# Side-chain changes in a minibinder against RuvC

The target is the crossover junction endodeoxyribonuclease RuvC from Actinomycetota.

Target sequence: MRVLGIDPGLTRCGLGVVDGRAGRASMVAVGVVRTPADAEPAQRLIFLETELGAWMDRFSPEVVAVERVFADTNVTSVMTTAHATAIALLTAGKRGIPVVFHTPTEVKAAVTGSGRADKAQVTVMVTRILKLAEAPRPADAADALALAICHLWRGAATARLEALARAGAR

Starting binder sequence: SEMEKIIFGEDGKVSFDEFLRRLEKQLDKELLKKLKAGKDTPKEAIEKVLNMIIRFMIMFSMRNQ

Structure prediction before any mutation:
Amino acid sequence: MRVLGIDPGLTRCGLGVVDGRAGRASMVAVGVVRTPADAEPAQRLIFLETELGAWMDRFSPEVVAVERVFADTNVTSVMTTAHATAIALLTAGKRGIPVVFHTPTEVKAAVTGSGRADKAQVTVMVTRILKLAEAPRPADAADALALAICHLWRGAATARLEALARAGAR
Amino acid sequence: SEMEKIIFGEDGKVSFDEFLRRLEKQLDKELLKKLKAGKDTPKEAIEKVLNMIIRFMIMFSMRNQ
């Protein structure tokens, strides 16, 4: 299975493509889409859509994994994150690629074993899991890779265990 | 742990494919045991086993660097 992880944002949108072939998680690609905060808002969205589409066309992911947005005290940050999330949904939807959401707690737990891990711990574990020569930068790129790993490990296992639980029912 | 010894073996050197095969076998048993015990709903039992899978995936990654 190939998963594209998207850590949504307008100034920085993290992208990570992970392949689970041969039962091992391997990095296929990693990057960040950047737009200037002072650029015209519609042009920022158009650029992001264009870049996300190019990644989806180039790497042919079977699933797009997106970090679930939570409301917090920074309304401006939540709004731009929500806009980037909407672009990711639209871009994947136009290509018929299913989108799944994972919480930050789920992602942290999946790569570190702790839902309360910090960003440095996540980056270290992503680097080790994917056998990278050096840590991905910026942190948004590492977070996108972590999100892809999270889906890769939970998705197949969930389906298998659900089937087993149905078969083992009294 | 005893499950850790079964999955990784005595020397802890195991291929990813063999690790996955052993892991799936042990955790399928663990799920069926939890369902039979009746302390958890099927949904709760699945989530507990998923958390165990994730911990073993992390352990494998740390051992095979």
């Amino acid at each position: 299975m190939r998963v594209l992880g998207i850590d949504p944002g307008l100034t920085r949108c993290g992208l990570g493509v992970v392949d689970g072939r041969a039962g091992r998680a391997s990095m296929v690609a990693v990057g960040v889409v950047r737009t200037p905060a002072d650029a015209e808002p519609a042009q920022r969205l158009i650029f992001l859509e264009t870049e996300l589409g190019a990644w989806m066309d180039r790497f042919s992911p079977e699933v797009v994994a997106v970090e679930r947005v939570f409301a917090d005290t920074n309304v401006t940050s939540v709004m731009t994150t929500a806009h980037a999330t909407a672009i990711a949904l639209l871009t994947a939807g136009k290509r018929g690629i299913p989108v799944v959401f994972h919480t930050p707690t789920e992602v942290k737990a999946a790569v570190t074993g702790s839902g309360r891990a910090d960003k440095a711990q996540v980056t270290v574990m992503v680097t080790r899991i994917l056998k990278l020569a050096e840590a991905p930068r910026p942190a948004d790129a590492a977070d996108a890779l972590a999100l892809a790993i999270c889906h890769l490990w939970r998705g197949a296992a969930t389906a298998r265990l659900e089937a087993l639980a149905r078969a083992g029912a009294r | 742990s005893e499950m850790e010894k079964i999955i990784f073996g005595e020397d802890g050197k195991v291929s990813f494919d063999e690790f996955l095969r052993r892991l799936e076998k042990q955790l399928d048993k663990e799920l069926l045991k939890k369902l039979k015990a009746g302390k958890d709903t099927p949904k709760e039992a699945i989530e507990k086993v998923l958390n165990m899978i994730i911990r073993f995936m992390i352990m494998f990654s740390m051992r095979n660097q």

Every structure here is a computed prediction, and every outcome comes from scoring its interface rather than from measurement.

1. We begin with F16Q, in the binder's second helix, and the variant is predicted to bind more tightly than the start. Phenylalanine lies against the target's G23 and R24. Glutamine keeps R24, reaches R21 and hydrogen-bonds to the backbone of A22, which suggests that this stretch suits a polar partner. Elsewhere, binder L20, F60 and S61 gain contacts. This becomes the working design.

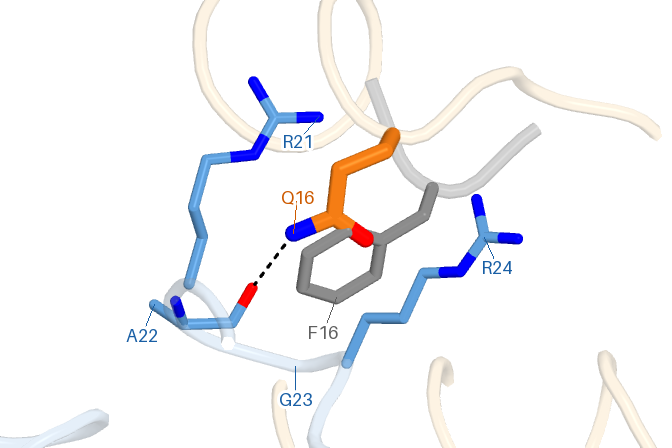
F16Q beside target residues R21 to R24, with the old side chain gray, the new one orange and the target's residues blue. Dashes in these pictures mark polar contacts in a single prediction; the text follows the consensus of the predictions, so the two can differ.

2. I54S, in the third helix, scores about level with the working design. Both isoleucine and the much smaller serine touch the target's A110, so hydrophobic bulk seems to add little here. A salt bridge between binder E24 and target R160 disappears without evident cost. We stay with I54.

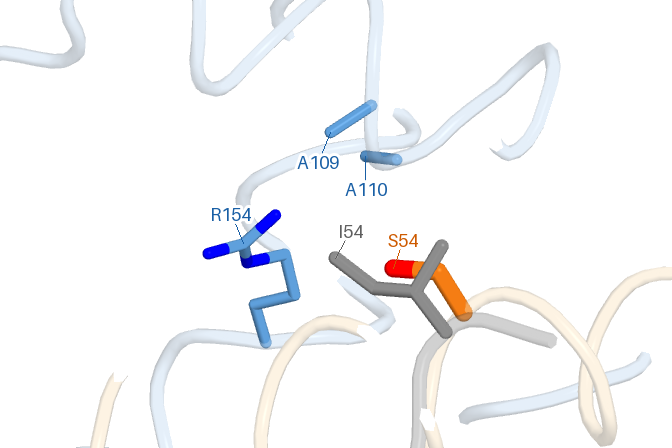
I54S with the target's A109, A110 and R154.

3. Back on the second helix, L20E scores above the working design. Leucine rests against the target's R21 and A22 but offers nothing to the arginine's positive charge. Glutamate preserves both contacts and adds a salt bridge to R21, the likely source of the gain. Binder F19 also meets target A22. We carry E20 forward alongside Q16.

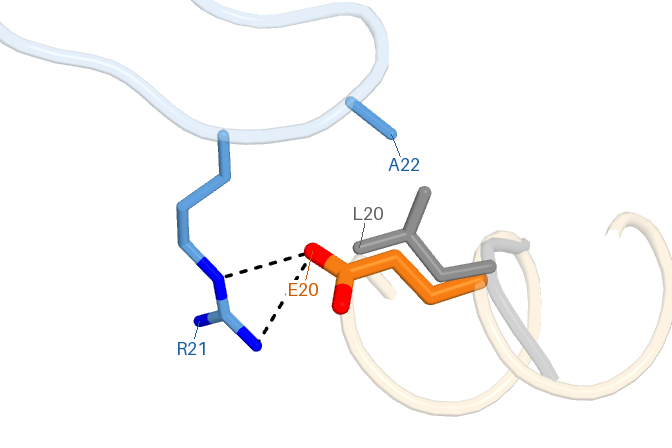
L20E with the target's R21 and A22.

4. Further along that helix, L32I leaves predicted binding essentially unchanged. Either side chain contacts the target's L164, and this hydrophobic pairing appears indifferent to where the chain branches. The working design keeps its leucine.

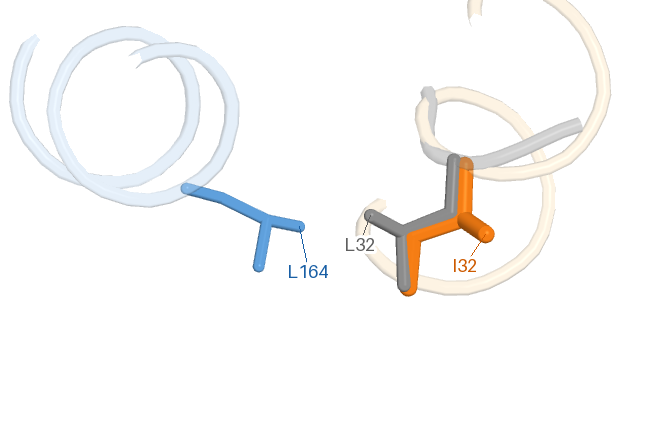
L32I next to the target's L164.

5. The reverse swap in the third helix, I58L, scores about the same as the working design. Leucine retains isoleucine's contacts with target V111 and T112 and adds W153, while binder L27 loses touch with target L161. The two similar side chains seem to serve equally well, and I58 stays.

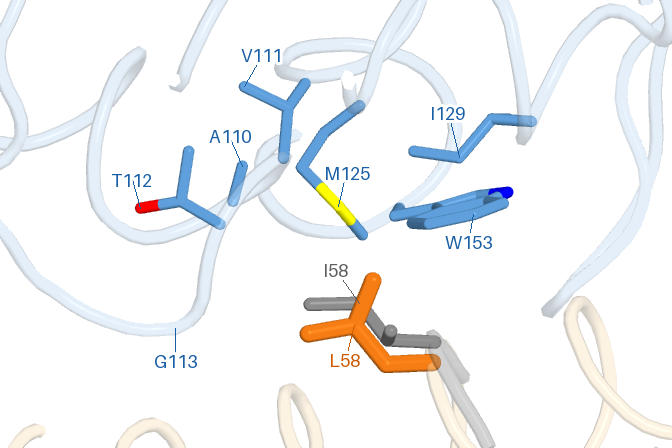
I58L among target residues including V111, T112 and W153.

6. With M57F, one position earlier, the score hardly moves. The aromatic ring meets the same target residues as methionine: A22, G23 and W153. Elsewhere, binder I53 gains a contact while F19, L27 and L50 give some up. A ring beside the tryptophan brings no apparent net benefit, so we leave it out.

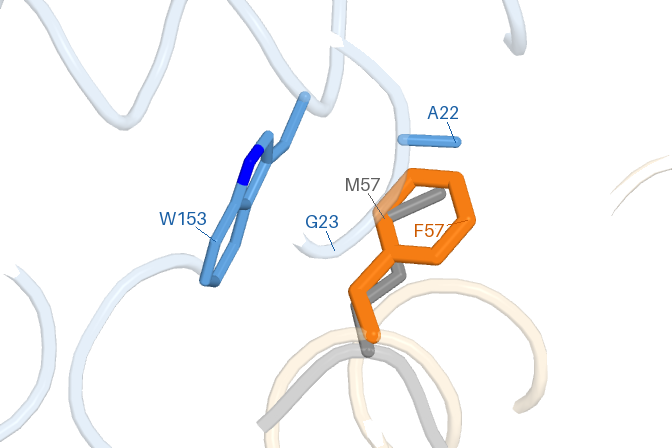
M57F with the target's A22, G23 and W153.

7. This step combines I54S and M57I in the third helix, and the pair is predicted to bind more tightly. I54 leans on target A110, W153 and R154, whereas serine only grazes A109, A110 and R154. At binder position 57, isoleucine keeps target W153 but lets go of A22 and G23. Binder S61 trades a backbone hydrogen bond to target G23 for simple contact, and binder E47 loses its salt bridge to target R154.

These contacts, mostly losses, do not explain the gain. I54S alone is neutral in step 2, which hints at a role for M57I, but that test uses an earlier background and M57I is not tested alone. Both changes enter the working design.

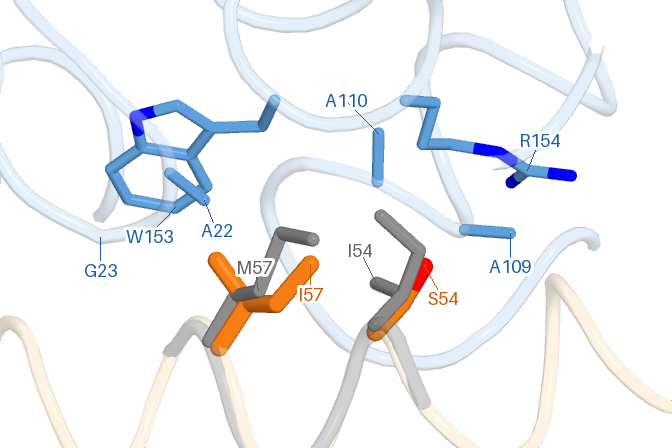
I54S and M57I with the target's A22, G23, A110, W153 and R154.

8. Next come E20I in the second helix and N64Y at the end of the third, which together score below the working design. Isoleucine still touches the target's R21 but cannot form glutamate's salt bridge. N64 only brushes target R24 and K131, and tyrosine brushes R24 alone. The lost charge pair is a plausible cause, though this step cannot separate the changes. Neither is kept.

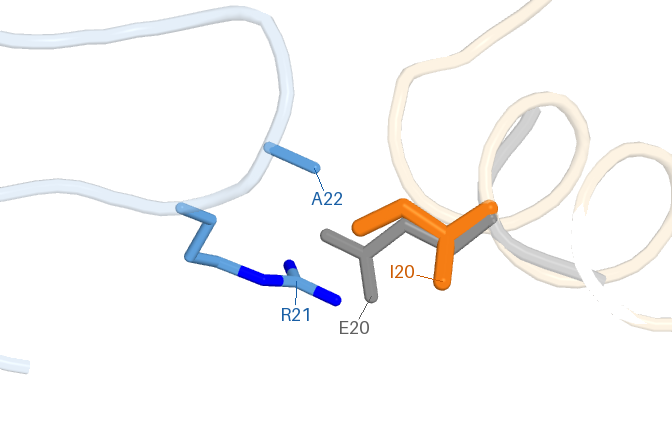
E20I beside the target's R21 and A22.

9. Pairing F60G with N64Y, both in the third helix, gives a variant predicted to bind far more weakly. F60 covers the target's G23, which glycine scarcely reaches, and Y64 again only skims target R24. Binder Q16, E24 and L27 lose interactions, although S54 gains a hydrogen bond to target R154. Removing the ring may leave a gap and loosen the helix, but the tyrosine could share the blame. We discard both.

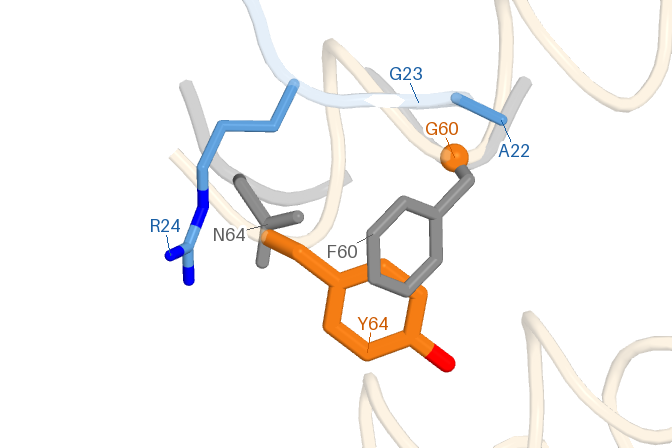
F60G and N64Y with the target's A22, G23 and R24.

10. I46F and S54W, also in the third helix, score far below the working design. Phenylalanine keeps isoleucine's contacts with target L161 and E162 and adds T158. Tryptophan, for all its size, retains only serine's faint contact with target A109. Binder L50 and I58 lose contacts, and N51 loses its hydrogen bond to target R154. Added bulk at either position may keep the helix from seating closely. I46 and S54 remain.

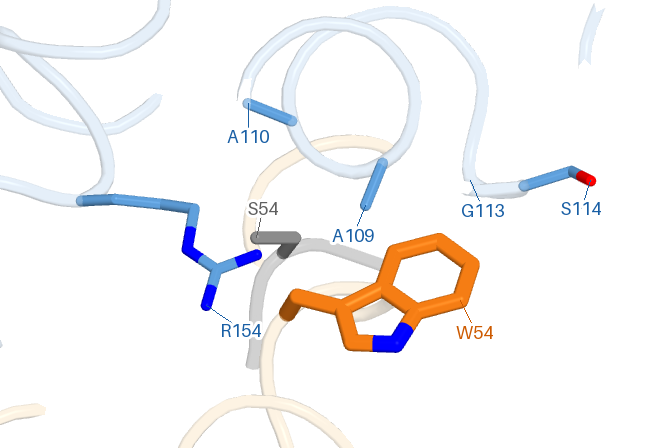
S54W near target residues including A109, A110 and R154.

11. Predicted binding is weaker with I57K, in the same helix. Where isoleucine touches only the target's W153, lysine also reaches A22 and G23 and hydrogen-bonds to the W153 backbone. Elsewhere, binder L27 parts from target A157. Methionine and phenylalanine have the same neighbors as lysine, so its distinctive feature is charge, which may be costly to shield from water here. We keep I57.

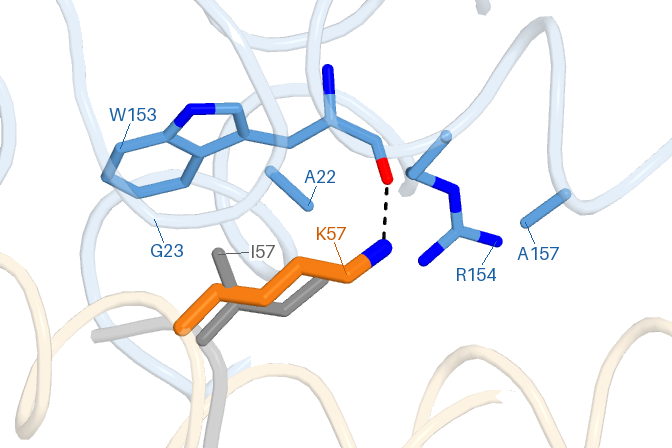
I57K with target residues including A22, G23 and W153.

12. L27Y, in the second helix, scores on a par with the working design. Leucine sits against the target's A157 and L161, and tyrosine holds both while extending to R160. There seems to be room for a ring but little reward for it, so the change is set aside.

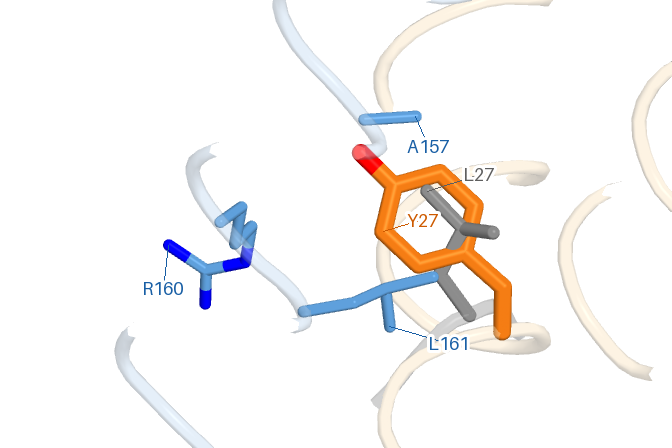
L27Y with the target's A157, R160 and L161.

13. In the third helix, L50M makes no appreciable difference to predicted binding. Leucine spans target R154, A157, T158 and L161, and methionine keeps all but T158. Binder S54 gains a hydrogen bond to target R154. A flexible hydrophobic chain of similar size appears to be an adequate substitute, and we stay with L50.

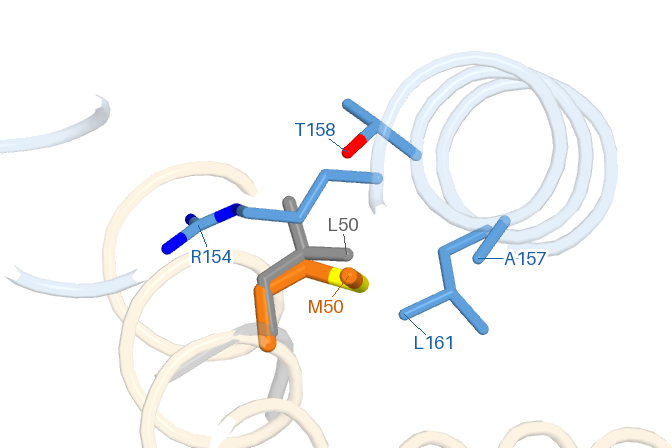
L50M with the target's R154, A157, T158 and L161.

14. Now take D17W in the second helix with S61N in the third: the score is about unchanged. Tryptophan gives up aspartate's salt bridge to target R21 and finds no lasting partner. Asparagine keeps serine's contacts with target G23 and W153, adding I129 and a hydrogen bond to the G23 backbone, while binder M62 loses I129. A loss and a gain may cancel, or both may be unimportant. Neither change goes forward.

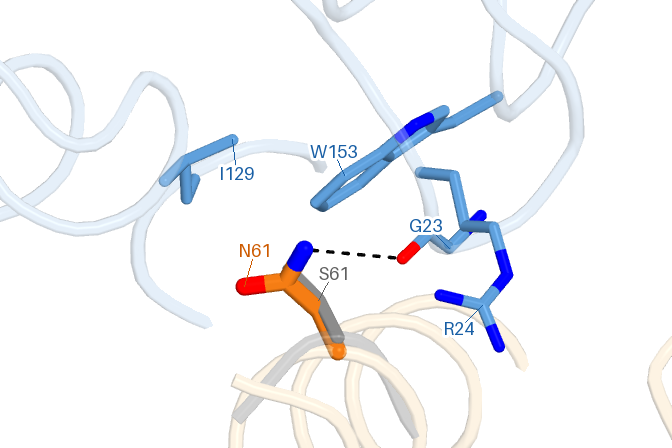
S61N with the target's G23, R24, I129 and W153.

15. E20Q, in the second helix, is predicted to bind more weakly. Glutamine has nearly glutamate's shape but no charge, and the salt bridge to target R21 gives way to glancing contact with R21 and A22. Since glutamate also outscores leucine, the negative charge is probably what matters here. E20 stays.

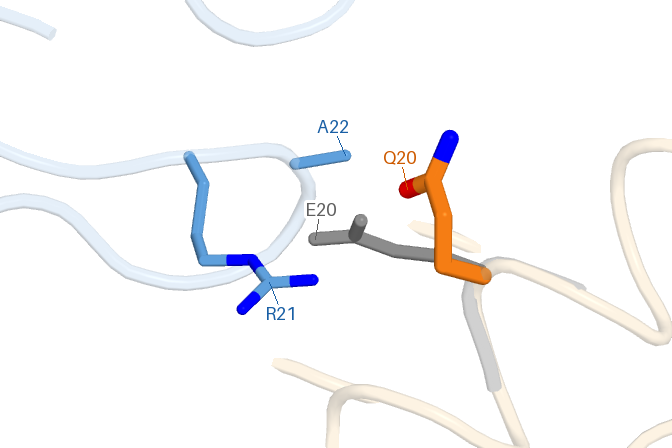
E20Q beside the target's R21 and A22.

16. The third-helix change I58H scores far below the working design. Isoleucine nestles against target V111 and T112, while histidine leaves V111 and touches T112 and M125. Binder M62 also loses target I129. New polar links from binder E47 and S54 to target R154 do not compensate. Given that leucine is tolerated, this site seems to prefer an aliphatic chain to a polar ring, and we retain I58.

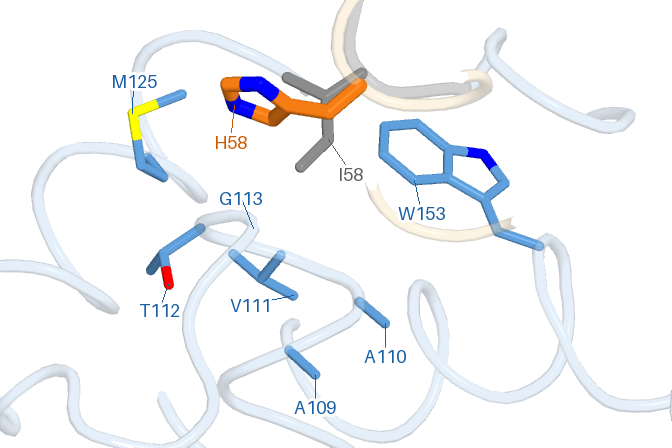
I58H among target residues including V111, T112 and M125.

17. With D17E, in the second helix, predicted binding is much the same. Both acids form a salt bridge with the target's R21, whose flexible side chain presumably accommodates the difference in length. The working design keeps D17.

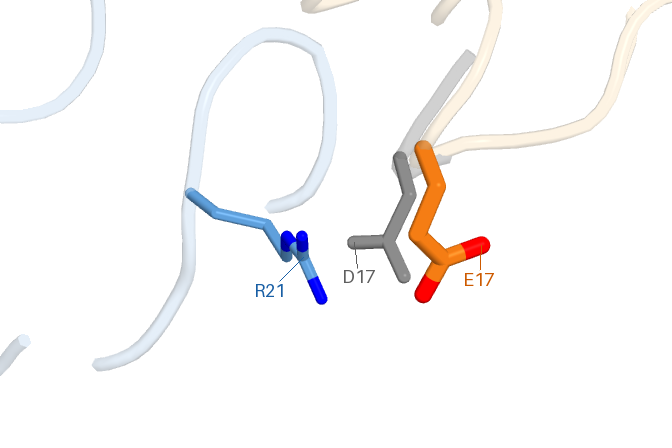
D17E next to the target's R21.

The best design overall is the one from step 7. It carries F16Q, L20E, I54S and M57I, scores far above the start, and has a confidently predicted interface.

Final binder sequence: SEMEKIIFGEDGKVSQDEFERRLEKQLDKELLKKLKAGKDTPKEAIEKVLNMISRFIIMFSMRNQ

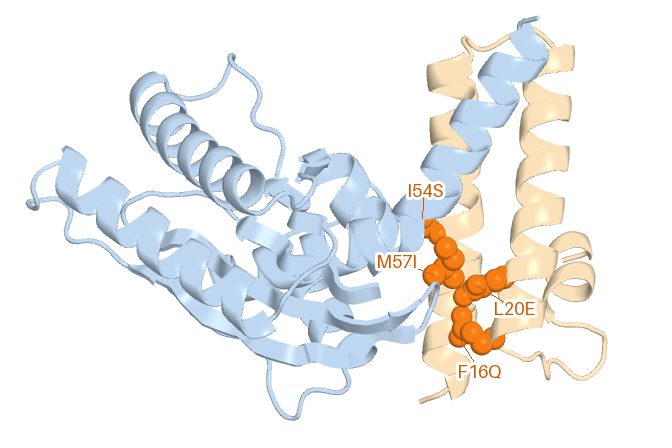
The whole final complex, with the target pale blue, the binder pale orange and the side chains that differ from the start as orange spheres.

So what does this target want from a binder? Around its R21 to R24 stretch, the predictions favor polar partners: glutamine at binder position 16 for hydrogen bonds, and glutamate at 20 to pair with target R21. Either acid serves at binder position 17. Binder E24 and D28 make similar salt bridges to target R160, though neither position is varied.

Along the target helix from W153 to A165, the modelled interface is mostly hydrophobic, carried by binder L27, L31, I46, V49, L50 and I57. Conservative swaps at binder positions 32 and 50, or tyrosine at 27, are tolerated without gain. The predictions favor isoleucine at 57 together with serine at 54, and isoleucine or leucine at 58 against target V111 and T112.

They disfavor removing the binder's charge at 20, or placing lysine at 57 or histidine at 58. On the less certain evidence of paired changes, they also favor keeping binder F60 over target G23, and avoiding tyrosine at 64 and the combination of large rings at 46 and 54.